# Substitutions in an antibody Fv against a YcxB-like protein

The target was a YcxB-like protein domain-containing protein from Actinomycetota.

Target sequence: MLFVDGQSNERLVLDGAWFEKLHGGQSKTRVPASSFRSVTWQDIDRRVRLFSSEREQLVSVTLSFDGGPFVGFVAPAEKRPQLEAIVAGLEAARTTG

Starting Fv, numbered sequentially along each chain: VH: QVQLVQSGAEVKKPGASVKVSCKASGYTFTSIAIHWVRQAPGQGLEWMGTIGWRFTYINYAQKFQGRVSMTRDTSTSTVYMELSSLRYEDTAVYYCARNSPKKGTGRRPAFRPYLEYWGQGTLVTVSS VL: QSVLTQPASVSGSPGQSITISCTGTSSDIFLLLGFSWYQQHPGKAPKLMIYENNKRASGVSSRFSGSKSGNTASLTISGLQAEDEADYYCFSFAISDQFVFGGGTKLTVL

In silico complex, binder last:
Amino acid sequence: MLFVDGQSNERLVLDGAWFEKLHGGQSKTRVPASSFRSVTWQDIDRRVRLFSSEREQLVSVTLSFDGGPFVGFVAPAEKRPQLEAIVAGLEAARTTG
Amino acid sequence: QVQLVQSGAEVKKPGASVKVSCKASGYTFTSIAIHWVRQAPGQGLEWMGTIGWRFTYINYAQKFQGRVSMTRDTSTSTVYMELSSLRYEDTAVYYCARNSPKKGTGRRPAFRPYLEYWGQGTLVTVSS
Amino acid sequence: QSVLTQPASVSGSPGQSITISCTGTSSDIFLLLGFSWYQQHPGKAPKLMIYENNKRASGVSSRFSGSKSGNTASLTISGLQAEDEADYYCFSFAISDQFVFGGGTKLTVL
Repeated sequence: MLFVDGQSNERLVLDGAWFEKLHGGQSKTRVPASSFRSVTWQDIDRRVRLFSSEREQLVSVTLSFDGGPFVGFVAPAEKRPQLEAIVAGLEAARTTG
Repeated sequence: QVQLVQSGAEVKKPGASVKVSCKASGYTFTSIAIHWVRQAPGQGLEWMGTIGWRFTYINYAQKFQGRVSMTRDTSTSTVYMELSSLRYEDTAVYYCARNSPKKGTGRRPAFRPYLEYWGQGTLVTVSS
Repeated sequence: QSVLTQPASVSGSPGQSITISCTGTSSDIFLLLGFSWYQQHPGKAPKLMIYENNKRASGVSSRFSGSKSGNTASLTISGLQAEDEADYYCFSFAISDQFVFGGGTKLTVL
């Protein structure tokens, strides 16, 4: 089982043949890993709060699956390795053709 | 050709529920999700949620969490949106809309759900 | 809740160019799917004009163009025509999988 915790009380899980996104512990999306189609990555640099001079580095993905699900996920940049592992697992499970 | 045909107008009392249907035709619907969007008279567009066809994929707008339920019947190519505990401000035209067709080449995502096709709209009036 | 802010109205004369803005707050994340723009004439369903910030939908005139800078998307209509008089909405994907429409802009062609 692979997982990564992100912003807004969200978690991505890759467990066996299933990919899942949870929000507050509740499943929002549950799809076969083999239905994965594509990923788009984005690096984000922003202020921590409206009045803060402190900045934060985030990484985001948008994942697409057969049947039209789109899954967005944002995590602190230091979580990128865990997110890459999930994406690699999805790419390995994706059916070709 | 792609068509999204919605059920007819409804009049409901406050506190009741309404269930609007959207029947898809002219394409293979199992690869493309359906969104629900409403528009109160004289107001803007408001996204309510998205439902996928094949697997658990349901994504509700936070404003409607707990009051909205989206379901599907793949045998009839129909999705449903049910809104409960209706209030006067729920009076609106309710649209279903389909994502753009996905496209991709190799490792590039065939991605981005943009609302290319729209149903004709269903007027729901909440009055006592 | 994430919000996209548009001017309530804009106007222009035939042949002129106008730009409609769509702005999220600086702390919002609206870039996962990019911005899209919809045109709506009275009594009709919206029509997709621009997707992924700057790509025109099939059959949309080259007079329509889109751009994005930071959390601000812009729709520019050049060579205004009477038929362009409509409501225009931006749309994007925000954090926590929330899709958001802007408040809408009424374009009047004078």

Nothing here was measured at the bench; both the structures and the outcomes are computed predictions.

## Candidate 1: phenylalanine in place of VH Pro113

Pro113, in CDR-H3, rested against target Phe70. The phenylalanine variant was predicted to underperform the running best, at this point the starting Fv. It could not be placed reliably on the target, so its contacts were unknown. Proline may have supplied a loop shape and compact fit that the larger ring could not.

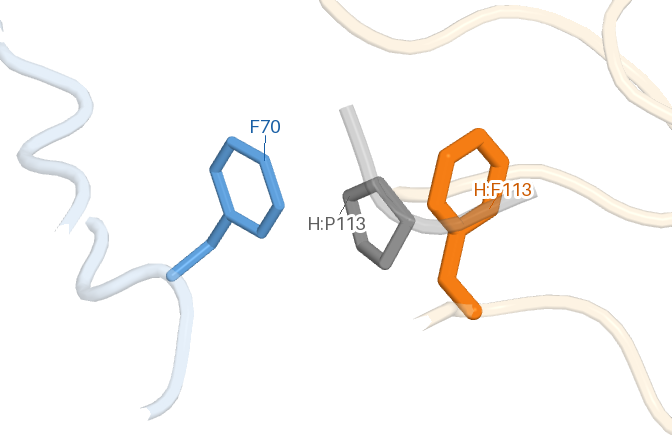
Phenylalanine in place of VH Pro113 beside target Phe70, with the old side chain gray, the new one orange and the target blue. Dashes in these pictures mark polar contacts in a single prediction; the discussion ignores those that don't recur across predictions.

## Candidate 2: leucine in place of VH Pro109

Pro109, also in CDR-H3, had no consistent contact with the target. With leucine, the binding outlook was likely negative. No dependable binding geometry emerged. Because proline restricts the backbone, this one may have helped position its neighbours.

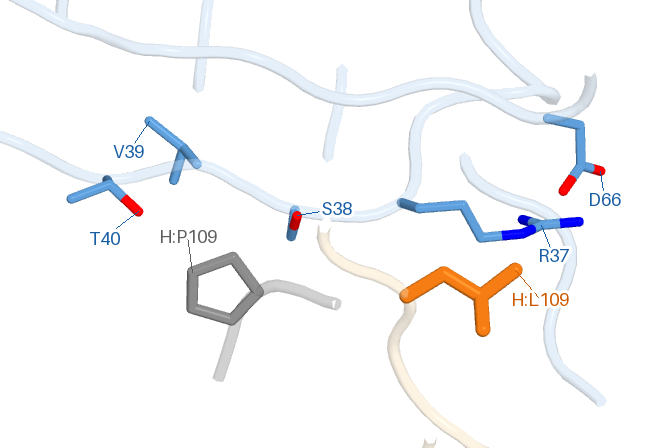
Leucine in place of VH Pro109, overlaid on the earlier pose near target Arg37, Ser38 and Asp66.

## Candidate 3: serine in place of VH Thr30

Thr30 sat in CDR-H1 without a lasting target contact. In the prediction, the serine variant seemed to bind less strongly than the running best. Its placement was uncertain, and the contacts did not explain why losing a methyl group mattered.

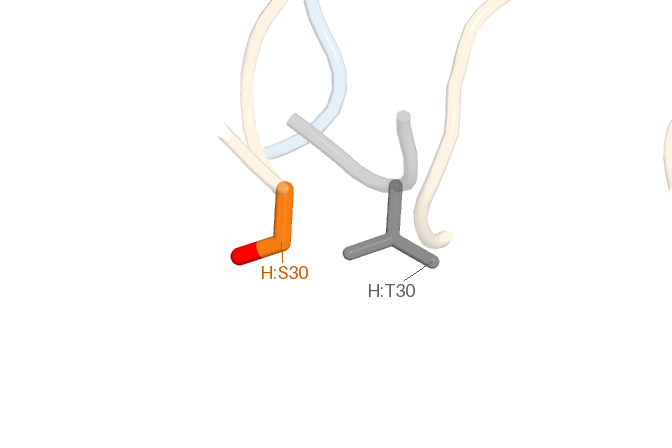
Serine in place of VH Thr30, with no target residue near enough to draw.

## Candidate 4: glutamate in place of VL Asp97

Asp97, in CDR-L3, formed a salt bridge with target Lys21 and a hydrogen bond to the backbone of target Gly72. When glutamate was introduced, predicted binding weakened. The modelled arrangement was too uncertain to assign contacts. Glutamate kept the charge but added a methylene, suggesting that the carboxylate's exact reach mattered.

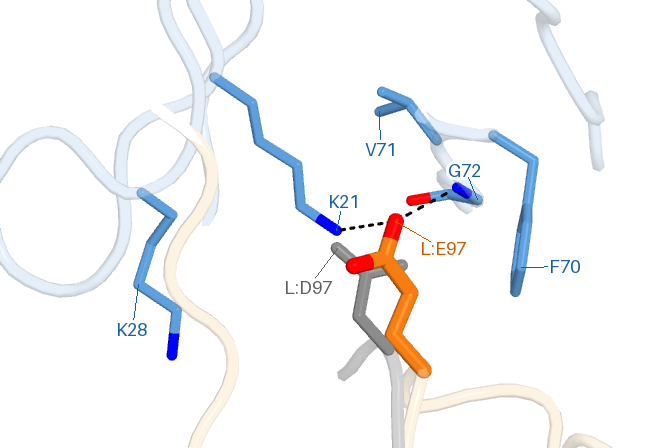
Glutamate in place of VL Asp97, with target Lys21, Lys28 and Gly72.

## Candidate 5: methionine in place of VH Pro109

This substitution returned to the CDR-H3 proline that lacked a regular target partner. With methionine, the Fv likely ranked below the running best as a binder. Again, no trustworthy pose emerged. Branched and unbranched replacements had both fared worse, consistent with a role for proline in shaping the loop.

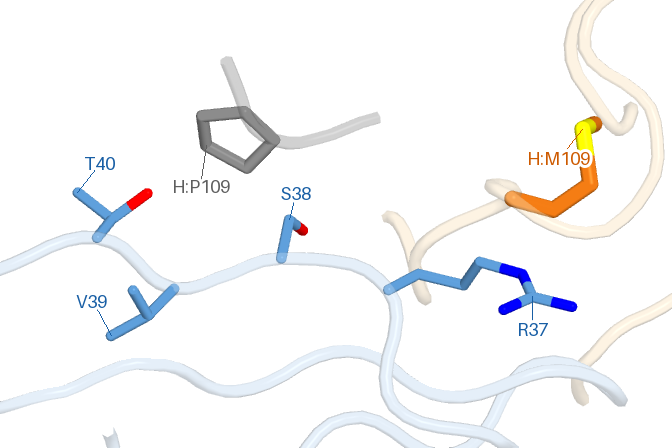
Methionine in place of VH Pro109, overlaid on the earlier pose beside target Arg37 through Thr40.

## Candidate 6: leucine in place of VL Asp97

Leucine replaced the aspartate that linked target Lys21 and the Gly72 backbone. The variant behaved in the prediction as a severely compromised binder, and its position on the target was unresolved. Leucine's nonpolar side chain could form neither polar interaction. Together with the glutamate result, this suggested that misplacing the carboxylate was costly and removing it costlier still.

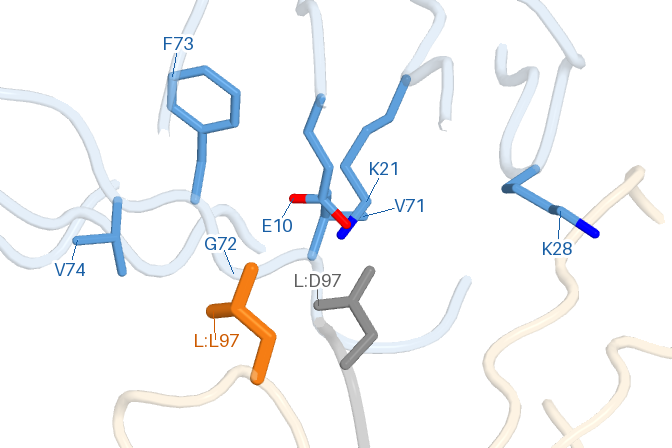
Leucine in place of VL Asp97, with target residues including Lys21, Lys28 and Gly72.

## Candidate 7: threonine in place of VH Ala110

Ala110, in CDR-H3, grazed target Ser38 and Ser64. The threonine variant was predicted to roughly match the running best and was not kept. Threonine only brushed Ser38, so its added hydroxyl and methyl apparently found little to engage.

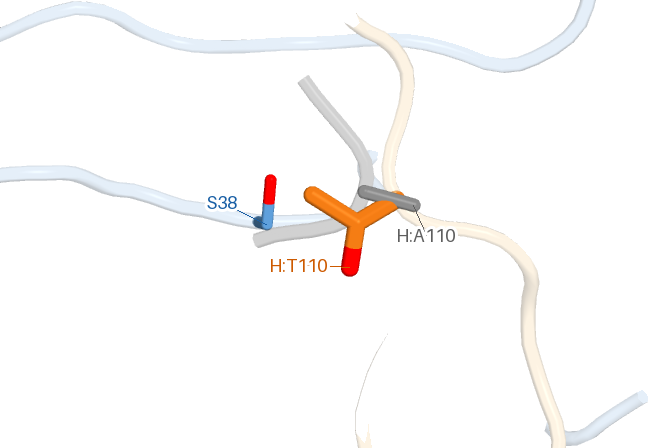
Threonine in place of VH Ala110, beside target Ser38.

## Candidate 8: proline in place of VH Phe111

Phe111, in CDR-H3, made only glancing contact with target Phe70. With proline, the binding outlook was likely positive, and this candidate became the running best.

Pro111 nestled against target Ser64, Phe65 and Phe70. Elsewhere, VL Ile95 gained packing with target Gly72 and Phe73, as did VL Asp97 with target Lys28. Hydrogen bonds were lost from VH Tyr57 to the target's Phe70 backbone and from the VL Leu32 backbone to target Thr62. The compact, rigid ring probably seated the loop well enough to outweigh those losses.

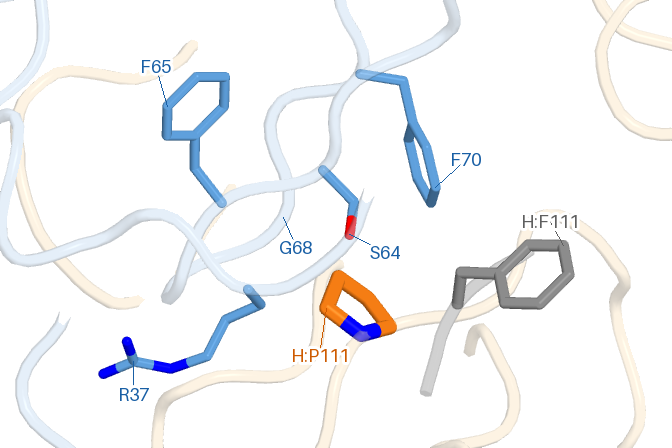
Proline in place of VH Phe111 near target Ser64, Phe65 and Phe70, with the old binder overlaid on the new pose.

## Candidate 9: serine in place of VH Gly52

Gly52, in CDR-H2, lay just within reach of target Gly67. The serine variant seemed, as modelled, to bind more strongly than the running best, and Ser52 was carried forward with Pro111.

Serine hydrogen-bonded to the Gly67 backbone. VH Tyr57 shifted its packing from target Gly68 to Thr29, and VL Leu32 gained contact with target Gly72, while VL Ile95 lost its packing against Gly72 and Phe73. The new hydrogen bond was a plausible source of the gain, since a glycine-containing loop offers accessible backbone to a small polar side chain.

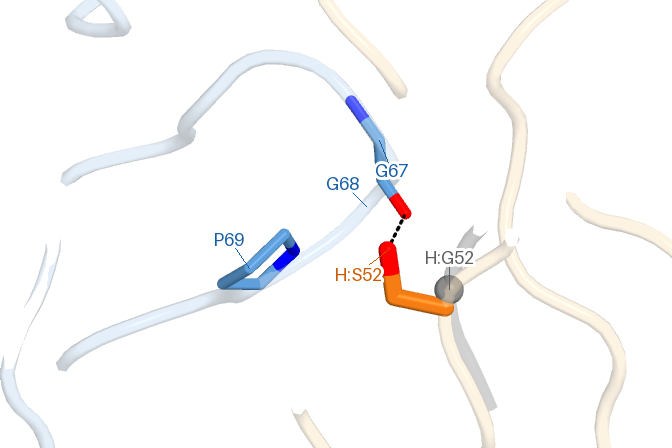
Serine in place of VH Gly52, with target Gly67, Gly68 and Pro69.

## Candidate 10: aspartate in place of VL Phe30

Phe30, in CDR-L1, covered target Ile44, Arg46, Leu58 and Val74. Introducing aspartate into the running best weakened predicted binding. The new residue merely skimmed target Gln42. Despite the arginine, this patch was largely hydrophobic and probably suited a broad ring better than a short, charged side chain.

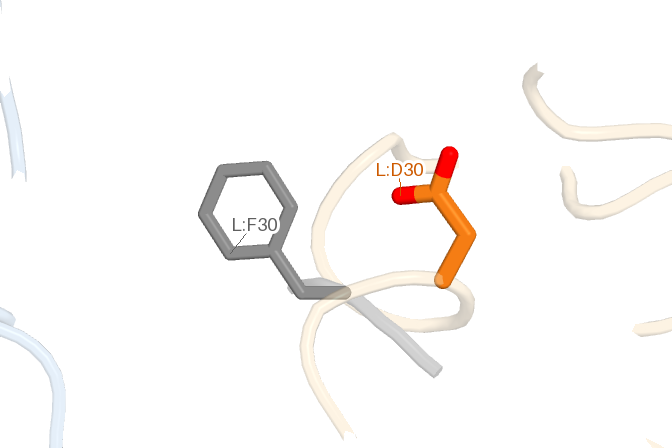
Aspartate in place of VL Phe30, with the old binder overlaid on the new pose and no target residue close enough to show.

## Candidate 11: tyrosine in place of VH Asn99

Asn99, in CDR-H3, lightly touched target Gly68 and Phe70. With tyrosine, the Fv likely ranked alongside the running best, so asparagine stayed. Tyrosine found no persistent target contact, suggesting that the original light contacts had contributed little.

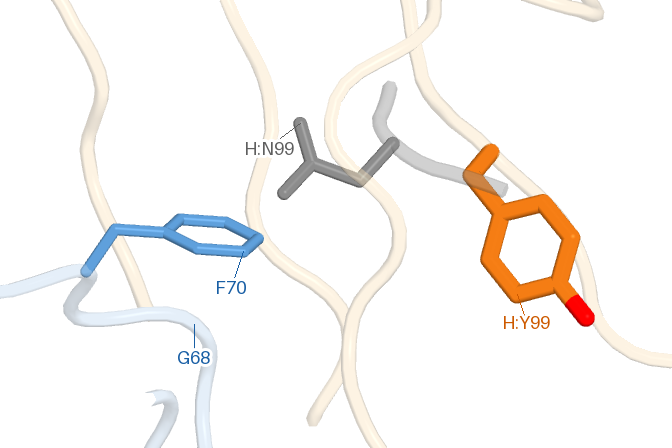
Tyrosine in place of VH Asn99, with target Gly68 and Phe70.

## Candidate 12: glutamine in place of VL Phe93

Phe93, in CDR-L3, pressed against target Thr62 and Phe70. The glutamine variant behaved as a far poorer binder in the prediction.

Glutamine scarcely reached target Thr62 and Gly72. Packing also disappeared between VH Arg54 and target Asp66, VL Phe30 and target Arg46, and VL Leu32 and target Gly72. Losses across both chains suggested that the aromatic ring had helped seat the whole Fv.

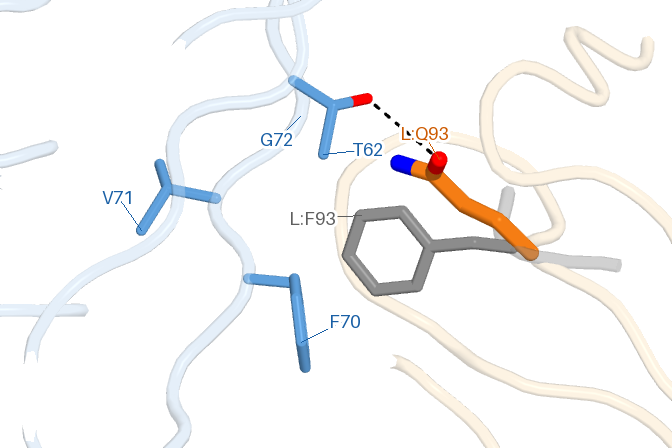
Glutamine in place of VL Phe93, with target Thr62, Phe70, Val71 and Gly72.

## Candidate 13: serine in place of VH Ile32

Ile32, in CDR-H1, had marginal contact with target Gly67. The serine variant's computed standing was about level with the running best, and it was not adopted. Serine grazed target Gly67 and Gly68, so hydrophobic bulk seemed dispensable here.

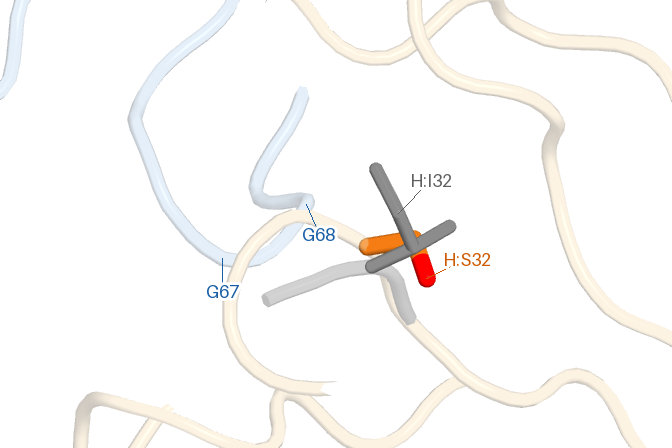
Serine in place of VH Ile32, beside target Gly67 and Gly68.

## Candidate 14: tryptophan in place of VL Phe99

Phe99, in CDR-L3, leaned on target Phe70. With tryptophan, the predicted binding outlook was strongly positive, and the substitution joined VH Pro111 and Ser52 in the running best.

Trp99 kept the Phe70 contact. In CDR-L1, the Leu31 backbone gained a hydrogen bond to target Gln42 and Leu33 gained packing against target Thr40, while VH Arg108 lost packing against target Arg37. The larger indole may have filled the space beside Phe70 better and settled the neighbouring loop onto the target.

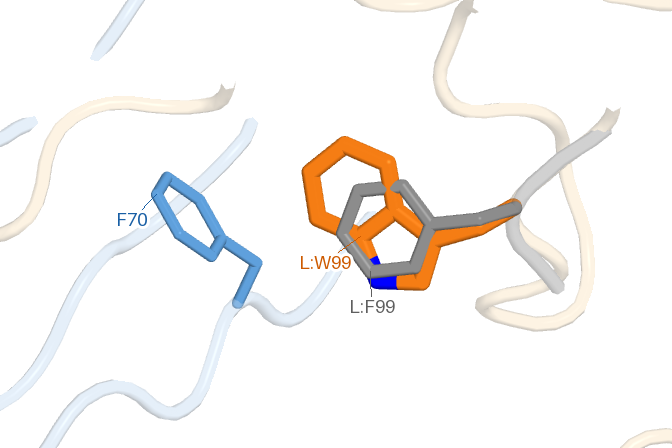
Tryptophan in place of VL Phe99, beside target Phe70.

## Candidate 15: phenylalanine in place of VH Pro113

In the updated running best, this CDR-H3 proline still lay against target Phe70. The phenylalanine variant seemed to bind far less strongly in the prediction, and no reliable pose was found. The substitution had now fared worse in both backgrounds, supporting the inference that proline's size or backbone constraint mattered.

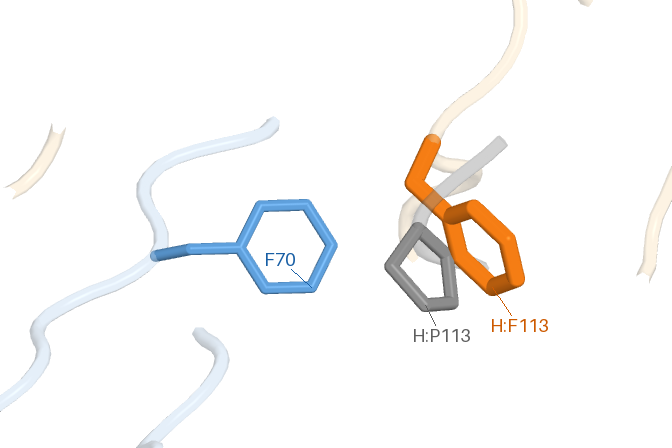
Phenylalanine in place of VH Pro113, next to target Phe70.

## Candidate 16: valine in place of VL Phe35

Phe35, in CDR-L1, made no sustained contact with the target. With valine, the Fv likely ranked far below the running best as a binder.

Valine had no stable target contact either, but the VL Ser27 backbone lost its hydrogen bond to target Arg46, and VL Phe30 lost packing against target Arg46 and Leu58. Phe35 had probably supported the loop from within the antibody.

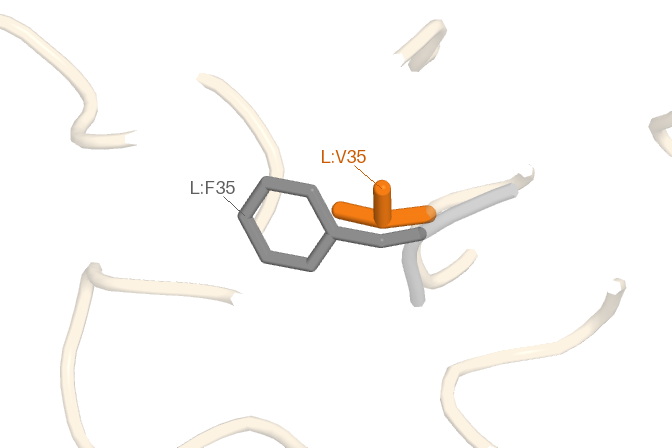
Valine in place of VL Phe35, with no target residue within drawing range.

## The final design and what this target wants

The overall best was candidate 14, with serine in place of VH Gly52, proline in place of VH Phe111 and tryptophan in place of VL Phe99. It was predicted to bind far better than the starting Fv, with a confidently modelled interface.

Final sequence: VH: QVQLVQSGAEVKKPGASVKVSCKASGYTFTSIAIHWVRQAPGQGLEWMGTISWRFTYINYAQKFQGRVSMTRDTSTSTVYMELSSLRYEDTAVYYCARNSPKKGTGRRPAPRPYLEYWGQGTLVTVSS VL: QSVLTQPASVSGSPGQSITISCTGTSSDIFLLLGFSWYQQHPGKAPKLMIYENNKRASGVSSRFSGSKSGNTASLTISGLQAEDEADYYCFSFAISDQWVFGGGTKLTVL

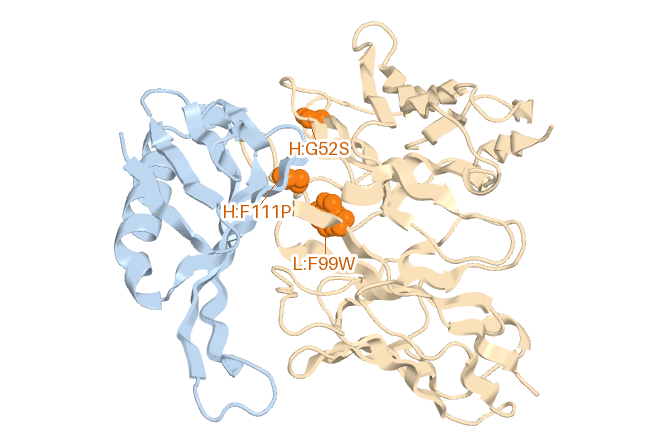
The final complex, with the target pale blue, the binder pale orange and the substituted side chains as orange spheres.

The predictions favored surrounding target Phe70 with rings: compact prolines at VH 111 and 113, phenylalanine at VL 93 and tryptophan at VL 99. They also favored an aromatic residue at VL 30, covering the target's patch of Ile44, Arg46, Leu58 and Val74.

For polar contacts, they favored short side chains: VL Asp97 for target Lys21 and the Gly72 backbone, and VH Ser52 for the target's Gly67 backbone. VH Arg54 and Arg108 formed modelled salt bridges with target Asp66, and VH Phe55 and Tyr57 added packing, although these positions were never varied.

The predictions disfavored lengthening or removing the acid at VL 97, putting the tested polar residues at VL 30 or 93, and enlarging VH Pro113 to phenylalanine. They tolerated the substitutions tried at VH 32, 99 and 110, but sparse contact did not guarantee freedom to substitute: VH Thr30, VH Pro109 and VL Phe35 had no consistent target partner, yet every replacement tried there lowered predicted binding.